# Side-chain requirements of a nanobody against a plasmid stabilization system protein

The surface covered by the binder combined a strand near the N-terminus with an adjoining helical face, where hydrophobic side chains lay among charged ones. It belonged to a plasmid stabilization system protein from Acidicapsa dinghuensis, and the binder was a nanobody of 113 residues. All structures and outcomes described here were model predictions, and none was tested by experiment.

Target sequence: MRIRWLRQALRTLDEEATYIAADDKTAARLVVGRILEAVERLSEQPGAGRPGRVPGTRELVVRNTRYILPYRVRGDTIEILRVFHASRRPPKRW

Starting nanobody: EVQLVESGGGVVQPGGSLRLSCVASRIILGERLMAWYRQTPGNQRDWLATILVSGLTRYADSVKGRFTVSRDNAKNTVYLQMNSLRPEDTALYYCRDITDNYWGQGTLVTVSS

Predicted complex (target, then binder):
């Protein structure tokens, strides 16, 4: 399936990477790598995530990080909605 | 239509250097998650490097220390600087907009001794 990163997903990816890199660039690169690899696997297995806490979405836990990827399937496209820290309370809508 | 066009490929001796360019139409590369890949015949495309919107870069272990990805927003261009080239680096090189999964047509690099 095709992957599309929504603008807010790109912004949150960059914000989290920048936050980590302020203290440890190696850790930031590792986390970004795990997130990007998880998105690539999701294109092959769009059902790999769990039903999301926000209706109409799914959530993929990124292994060995504290991040989840809320996403939704629209036709043949997987839309990445955010890069979201699992410790935060999810919003009413993404 | 969105187009990504790679250039700068050619024939170079081992130990040499090349700089690849990727120019885009109808998208702003500074707002995109951009990457370089390469492919040899009969194989899948191998990821080489990624540059985030923020400018953070990541590299595959096979090219770390030899290749550098960079971006010039004024020219709407992403570069791959390739140093200390080896015969194993011979491949077709692609740039990719990961954001919307656009690919260029590739530029051929041949490292021959």
């Amino acid at each position: 399936m095709r992957i599309r990163w929504l603008r807010q997903a790109l912004r949150t990816l960059d914000e989290e990477a920048t936050y980590i890199a302020a203290d440890d660039k190696t850790a930031a690169r590792l986390v970004v790598g795990r997130i990007l690899e998880a998105v690539e696997r999701l294109s092959e297995q769009p059902g790999a995530g769990r039903p999301g806490r926000v209706p109409g979405t799914r959530e993929l836990v990124v292994r060995n990080t504290r991040y989840i990827l809320p996403y939704r399937v629209r036709g043949d496209t997987i839309e990445i909605l955010r890069v979201f820290h699992a410790s935060r309370r999810p919003p009413k809508r993404w | 239509e969105v187009q990504l066009v790679e250039s700068g490929g050619g024939v170079v001796q081992p130990g040499g250097s090349l700089r690849l360019s990727c120019v885009a139409s109808r998208i702003i590369l500074g707002e995109r998650l951009m990457a370089w890949y390469r492919q040899t015949p009969g194989n899948q495309r191998d990821w080489l490097a990624t540059i985030l919107v923020s400018g953070l870069t990541r590299y595959a272990d096979s090219v770390k220390g030899r290749f550098t990805v960079s971006r010039d927003n004024a020219k709407n261009t992403v570069y791959l600087q390739m140093n200390s080239l080896r015969p194993e680096d011979t491949a077709l090189y692609y740039c990719r907009d990961i954001t919307d999964n656009y690919w260029g047509q590739g530029t051929l690099v041949t490292v021959s001794s």

Residues were numbered sequentially along each chain, without an antibody numbering scheme. Initially, CDR1 met target Trp5, Leu10 and Leu13, CDR2 reached from Asp14 to the helix bearing Arg29 and Val32, and CDR3 engaged Arg4, Trp5, Leu10 and Glu40. Each mutant was made from, and compared with, the best design so far, termed the working design. Replacements always refer to the binder.

## 1. Leu33→Ile

Leu33, in CDR1, rested against target Trp5, Leu10 and Leu13. The Leu33→Ile mutant was predicted to bind less strongly and was set aside. Isoleucine kept Trp5 and Leu10 but lost Leu13, perhaps because branching nearer the backbone shortened its reach.

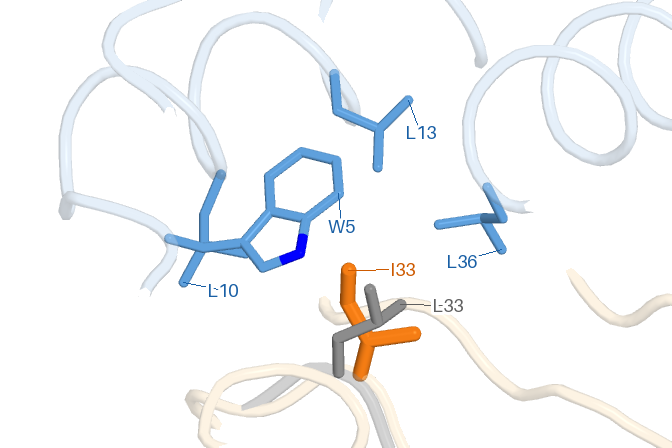
Leu33→Ile beside target Trp5, Leu10 and Leu13, with the old side chain in gray, the new one in orange and target residues in blue. Each close-up shows one of several predicted models, with close polar atoms joined by dashes; the text counts only contacts that most of the models share.

## 2. Leu56→Phe/Ile98→Leu

Leu56, in CDR2, lay on target Ala28 and Arg29, while Ile98, in CDR3, grazed Trp5. With both replacements, binding was expected to improve, and this mutant became the working design. Phe56 extended its contacts to target Ala17 and Val32, whereas Leu98 only brushed Ile3 and Trp5. Broader hydrophobic coverage by the ring was a plausible cause, although neither replacement was tested alone.

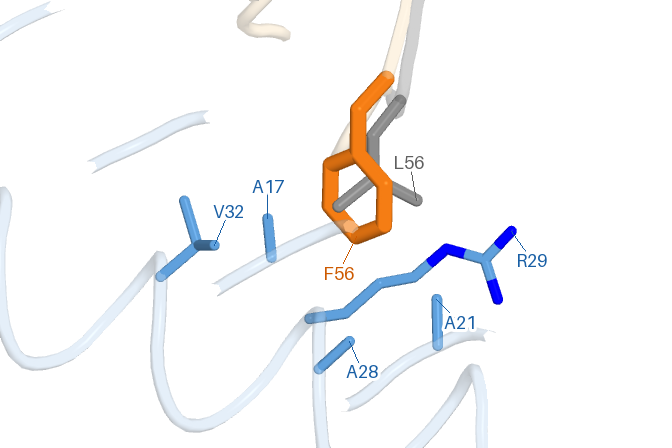
Leu56→Phe among target Ala17, Ala28, Arg29 and Val32.

## 3. Phe56→Leu/Leu98→Trp/Asn101→Asp

Phe56 covered target Ala17, Ala28, Arg29 and Val32. In CDR3, Leu98 skimmed Ile3 and Trp5, and Asn101 skimmed Ile3. The combination seemed to hurt predicted binding severely and was discarded. Leu56 retained only Arg29, Trp98 met Ile3, Val39 and Glu40, and Asp101 remained peripheral. Binder Leu33 also lost target Leu13, and Leu52 lost Asp14, suggesting that the new CDR3 contacts did not offset looser packing on the helices.

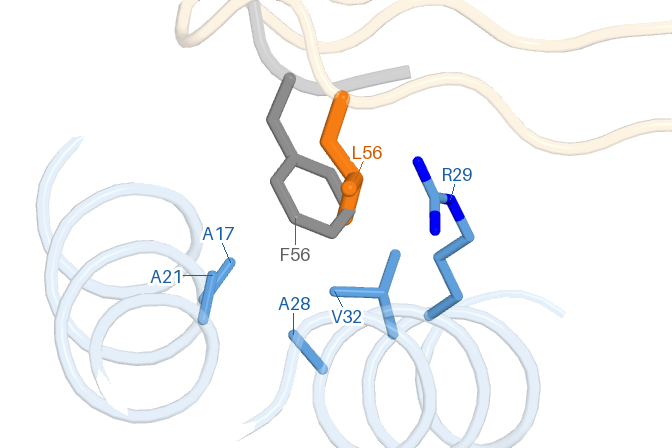
Phe56→Leu near target Ala17, Ala28, Arg29 and Val32.

## 4. Glu31→Met/Leu33→Phe/Ser54→Ile

In CDR1, Glu31 lightly touched target Leu10, and Leu33 contacted Trp5, Leu10 and Leu13. Ser54, in CDR2, hydrogen-bonded to Asp14 through both backbone and side chain. Relative to the working design, the modelled interaction was far weaker, and the mutant was dropped. It could not be placed reliably on the target. Crowding by Phe33 or loss of the serine hydroxyl might have been responsible.

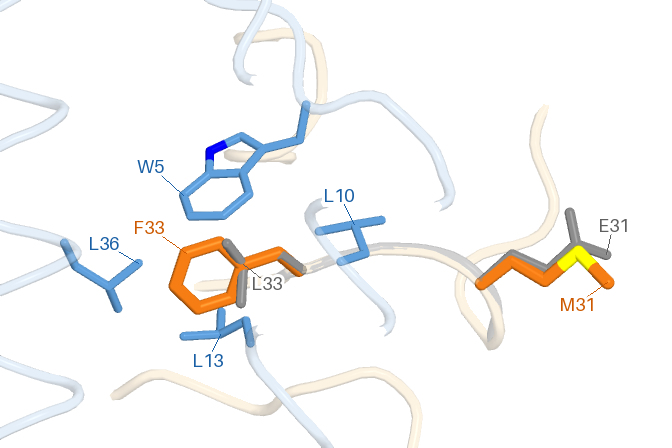
Leu33→Phe/Glu31→Met, laid onto the earlier pose, with target Trp5, Leu10 and Leu13.

## 5. Arg58→Phe/Leu98→Trp/Asn101→Asp

Arg58, in CDR2, lay across target Arg29, Val32 and Gly33 and hydrogen-bonded to the Arg29 backbone. Leu98 and Asn101 sat at the edge of the strand. This mutant was predicted to bind much less strongly and was not kept. Phe58 lost Gly33 and the hydrogen bond, Trp98 met Leu36, Val39 and Glu40, and Asp101 brushed the N-terminus. Binder Leu52 and Phe56 both left Val32, and Phe56 traded Ala17 for Ala21. The CDR3 pair, shared with mutant 3, came under suspicion but was not isolated.

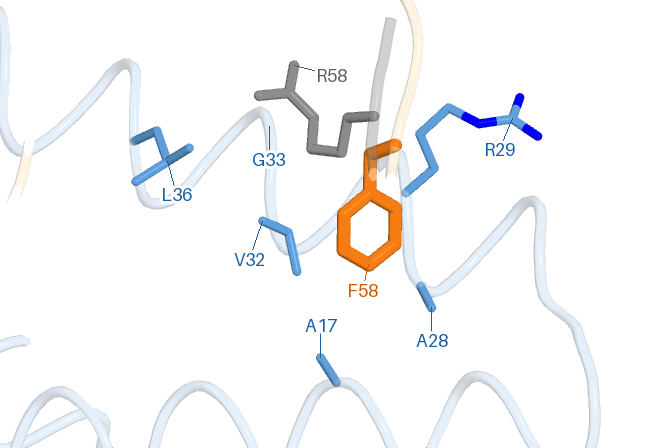
Arg58→Phe beside target Arg29, Val32 and Gly33.

## 6. Asn101→Trp

Asn101 made only a glancing contact with target Ile3. With tryptophan in its place, binding was expected to improve, and the replacement was carried forward. Trp101 spanned Arg2 and Ile3 on the strand and Val39, Glu40 and Ser43 on the helix. The broad indole probably buried surface that asparagine had left uncovered, outweighing the loss of contact between binder Phe56 and target Ala17.

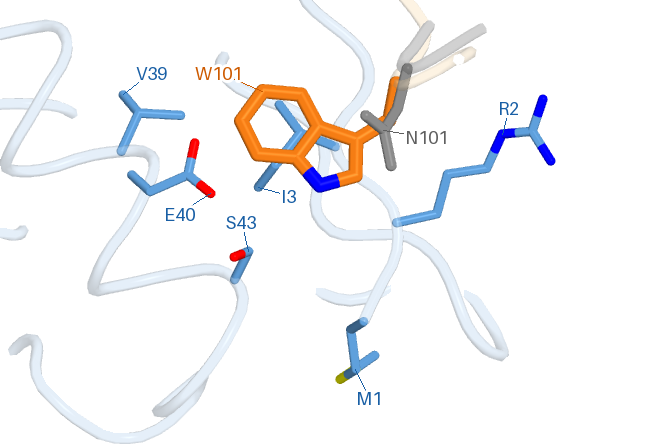
Asn101→Trp among target Arg2, Ile3, Val39, Glu40 and Ser43.

## 7. Leu29→Val/Arg32→His/Leu33→Ile

Within CDR1, Leu29 and Arg32 had no persistent target contact, while Leu33 met Trp5, Leu10 and Leu13. Together, these replacements seemed to help predicted binding, and all were adopted. Val29 and His32 made no lasting contact either, and Ile33 again lost Leu13, so the contacts did not explain the gain. Since isoleucine alone had been unfavorable in mutant 1, its effect may have depended on the surrounding loop or on the intervening replacements.

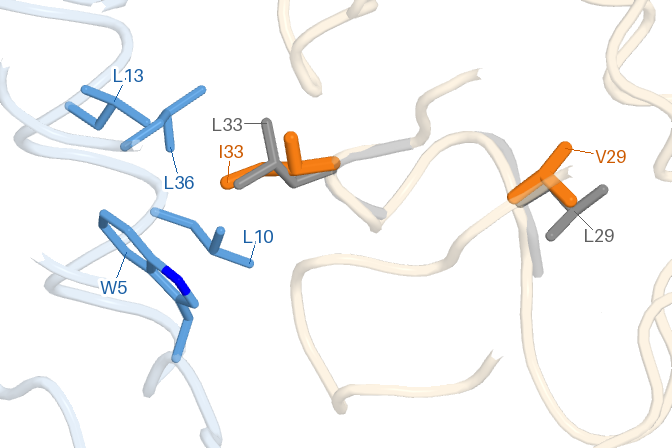
Leu33→Ile/Leu29→Val, shown with target Trp5, Leu10 and Leu13.

## 8. Trp101→Asp

Trp101 bridged target Arg2 and Ile3 to Val39, Glu40 and Ser43. Aspartate made the modelled interaction weaker, and tryptophan was retained. Asp101 touched Ile3 and hydrogen-bonded to its backbone, but did not reach the helix. That polar bond was apparently a poor exchange for the surface covered by the ring.

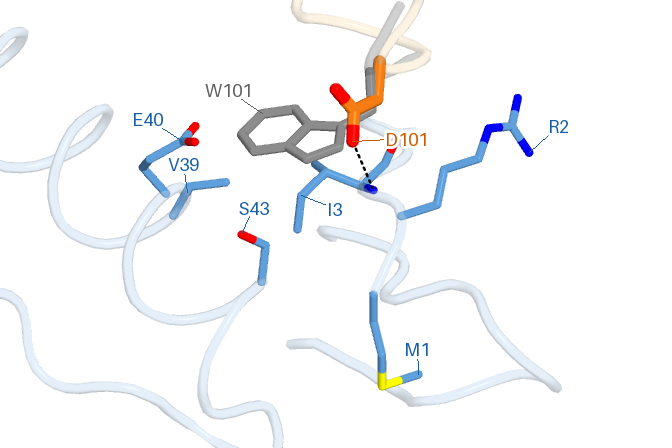
Trp101→Asp with target Arg2, Ile3, Val39, Glu40 and Ser43.

## 9. Ser54→Glu/Leu98→Ile/Asp100→Ser

Ser54 was hydrogen-bonded to target Asp14, Leu98 grazed Ile3 and Trp5, and the backbone of Asp100, in CDR3, bonded to Arg2. The mutant was predicted to bind less strongly and was rejected. Glu54 kept the backbone bond to Asp14 but lost the side-chain bond, Ile98 remained marginal, and Ser100 preserved the Arg2 bond. Placing one carboxylate beside another may have cost more than was recovered by binder Phe56 touching Ala17 and Thr57 bonding to Arg29.

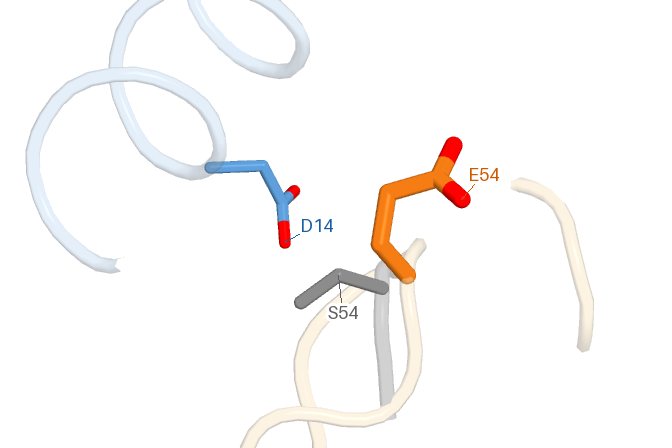
Ser54→Glu next to target Asp14.

## 10. Leu52→Trp/Thr99→Ser

Leu52, in CDR2, nestled among target Leu13, Asp14 and Val32. Thr99, in CDR3, formed a backbone-to-backbone hydrogen bond with Trp5 and touched Leu10. With these replacements, binding was expected to be badly compromised, and neither was kept. No dependable binding geometry emerged. Tryptophan may have been too large for the space between the helices, while serine lacked threonine's methyl group.

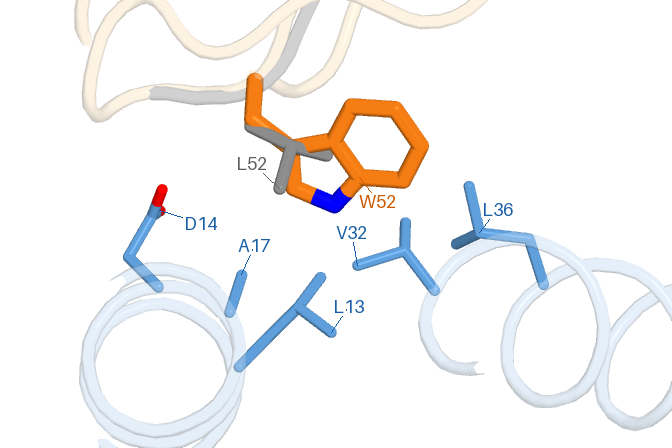
Leu52→Trp, laid onto the earlier pose, among target Leu13, Asp14 and Val32.

## 11. Val53→Tyr/Arg58→Ala/Trp101→Arg

Val53, in CDR2, brushed target Leu10 and Asp14, Arg58 lay along Arg29, Val32 and Gly33, and Trp101 linked strand and helix. The set seemed to hurt predicted binding greatly and was abandoned. In a shifted pose, Tyr53 engaged Leu10 and Asp14, Ala58 kept only Val32, and Arg101 approached the like-charged Arg4. Binder Trp47 gained Gly33, Leu36 and Glu37, but Ile33, Leu52 and Ser54 all lost contacts. Charge repulsion and removal of the indole probably contributed.

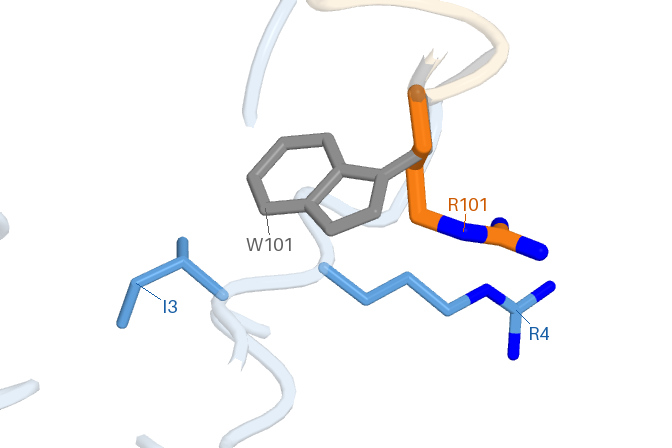
Trp101→Arg near target Ile3 and Arg4, with the old binder laid onto the new pose.

## 12. Ile33→Val/Leu52→Met/Phe56→Gly

Ile33 contacted target Trp5 and Leu10, Leu52 met Leu13, Asp14 and Val32, and Phe56 covered Ala28, Arg29 and Val32. The modelled interaction became far weaker, so the working design stood. The mutant's position on the target was uncertain. Shortening one hydrophobic side chain, removing another and making the third more flexible plausibly eroded the fit.

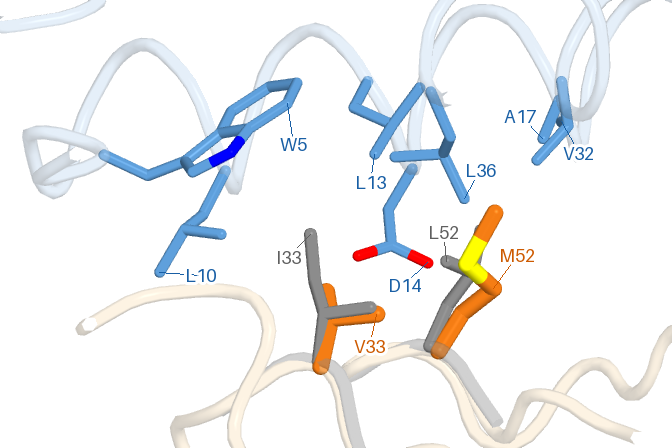
Leu52→Met/Ile33→Val, laid onto the earlier pose, with target Trp5, Leu10, Leu13, Asp14 and Val32.

## 13. Leu52→Phe/Ser54→Thr/Asp100→Asn

Leu52 sat against target Leu13, Asp14 and Val32, Ser54 bonded to Asp14, and the Asp100 backbone bonded to Arg2. This mutant was predicted to bind far less strongly and was discarded. Again, no trustworthy complex was obtained. The other replacements were chemically conservative, which made crowding by the ring at position 52 a reasonable but unproven explanation.

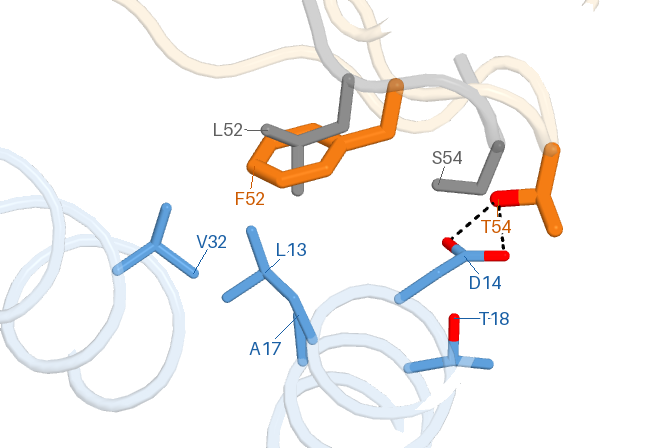
Leu52→Phe/Ser54→Thr with target Leu13, Asp14, Ala17 and Val32.

## 14. Arg58→Leu

Arg58 rested on target Arg29, Val32 and Gly33. With leucine substituted, binding was expected to be essentially unchanged, and arginine stayed. Leu58 kept Arg29 and Val32 but not Gly33, and binder Phe56 lost Val32. In this background, the aliphatic portion of arginine therefore appeared to matter more than its charge.

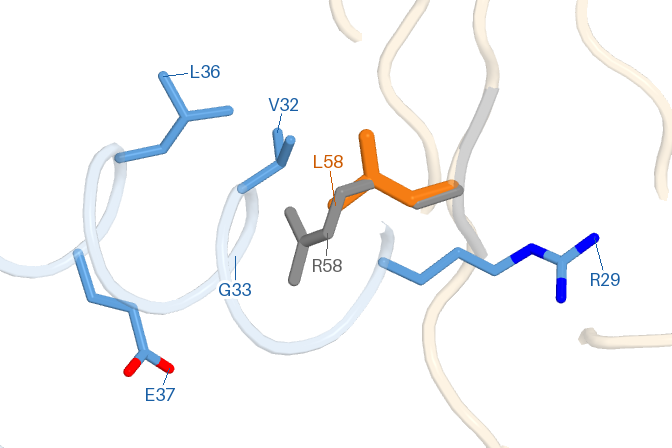
Arg58→Leu beside target Arg29, Val32 and Gly33.

## 15. Leu98→Trp

Leu98 made only slight contact with target Ile3 and Trp5. Tryptophan here seemed to hurt predicted binding and was not adopted. Trp98 reached Leu36, Val39 and Glu40, so the added contacts alone did not account for the result. The ring may have strained the loop or crowded binder Trp101, which also used Val39 and Glu40.

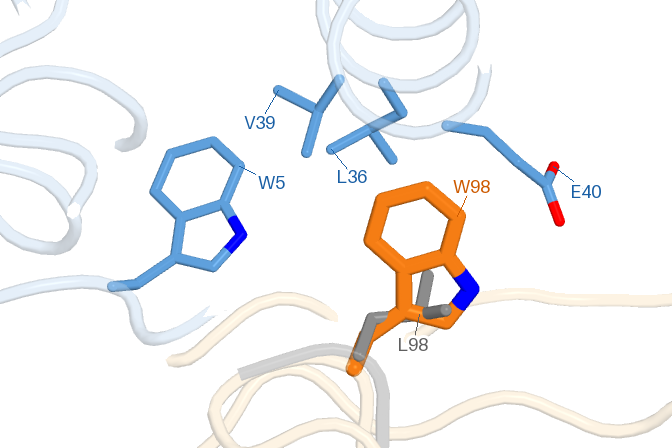
Leu98→Trp near target Trp5, Leu36, Val39 and Glu40.

## 16. Ile33→Thr/Arg96→Asn/Leu98→Ile

Ile33 lay on target Trp5 and Leu10, Arg96 in CDR3 formed a salt bridge with Glu40, and Leu98 skirted the strand. Relative to the working design, the modelled interaction was much weaker, and the mutant was set aside. Its binding mode could not be established. A hydroxyl in the hydrophobic patch and removal of the charge opposite Glu40 were both plausible causes.

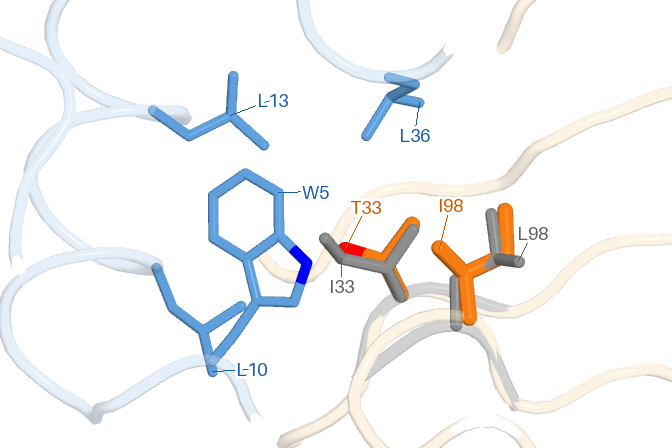
Ile33→Thr/Leu98→Ile, laid onto the earlier pose, with target Trp5, Leu10, Leu13 and Leu36.

## 17. Leu98→Met/Trp101→Val

Leu98 brushed target Ile3 and Trp5, while Trp101 covered Arg2, Ile3, Val39, Glu40 and Ser43. The mutant was predicted to bind much less strongly and was not carried forward. Met98 grazed Trp5 and Glu40, and Val101 reached only Ile3. Binder Tyr102 lost its packing against Arg2, although Thr57 gained a backbone bond to Arg29. As with aspartate, the short side chain at position 101 left the helix uncovered, which probably explained part of the decline.

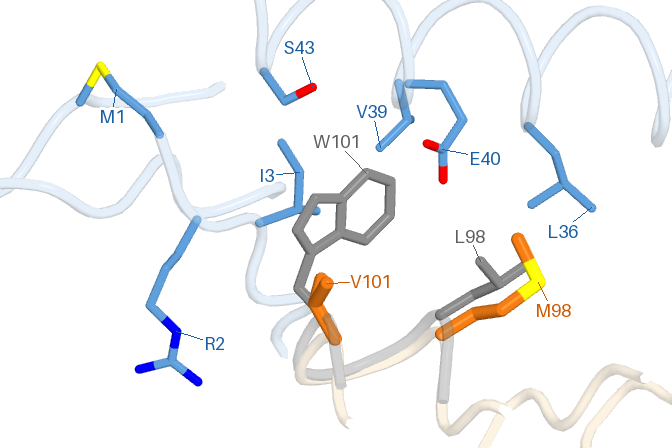
Trp101→Val/Leu98→Met with target Arg2, Ile3, Val39, Glu40 and Ser43.

## The resulting design and the preferences of the target

Mutant 7 was the best design overall, carrying Leu29→Val/Arg32→His/Leu33→Ile/Leu56→Phe/Ile98→Leu/Asn101→Trp. It was predicted to bind far better than the starting nanobody, with a confidently modelled interface.

Final nanobody: EVQLVESGGGVVQPGGSLRLSCVASRIIVGEHIMAWYRQTPGNQRDWLATILVSGFTRYADSVKGRFTVSRDNAKNTVYLQMNSLRPEDTALYYCRDLTDWYWGQGTLVTVSS

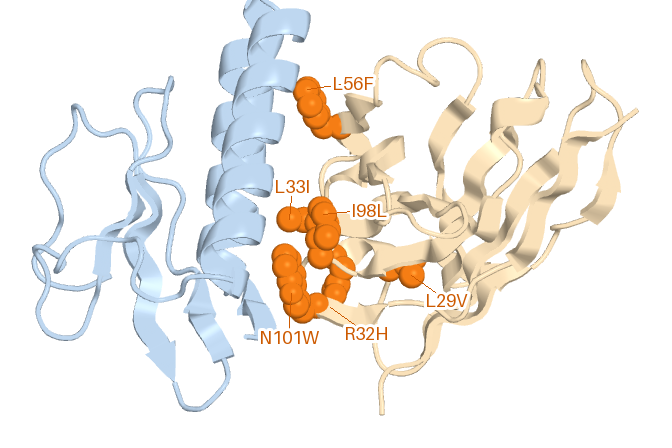
The whole final complex, with the target in pale blue, the binder in pale orange and side chains that differ from the start as orange spheres.

The predictions most clearly favored tryptophan at binder position 101, joining target Arg2 and Ile3 to Val39, Glu40 and Ser43. On the helical face, they favored phenylalanine at 56 over Ala28, Arg29 and Val32, leucine at 52 between Leu13 and Val32, and leucine or isoleucine at 33, depending on context, against Trp5 and Leu10. Position 58 accepted either arginine or leucine.

The favored polar arrangement paired binder Ser54 with target Asp14 and Arg96 with Glu40. Along the strand, the backbones of binder Thr99 and Asp100 bonded to Trp5 and Arg2, respectively, and Tyr102 also bonded to Arg2.

Single replacements argued against asparagine or aspartate at 101 and tryptophan at 98. More tentatively, because the evidence came from combined replacements, the predictions disfavored aromatic rings at 33 or 52, a polar residue at 33, smaller side chains at 56, valine at 101 and loss of Arg96. They likewise suggested avoiding an acid beside target Asp14 or a base beside target Arg4.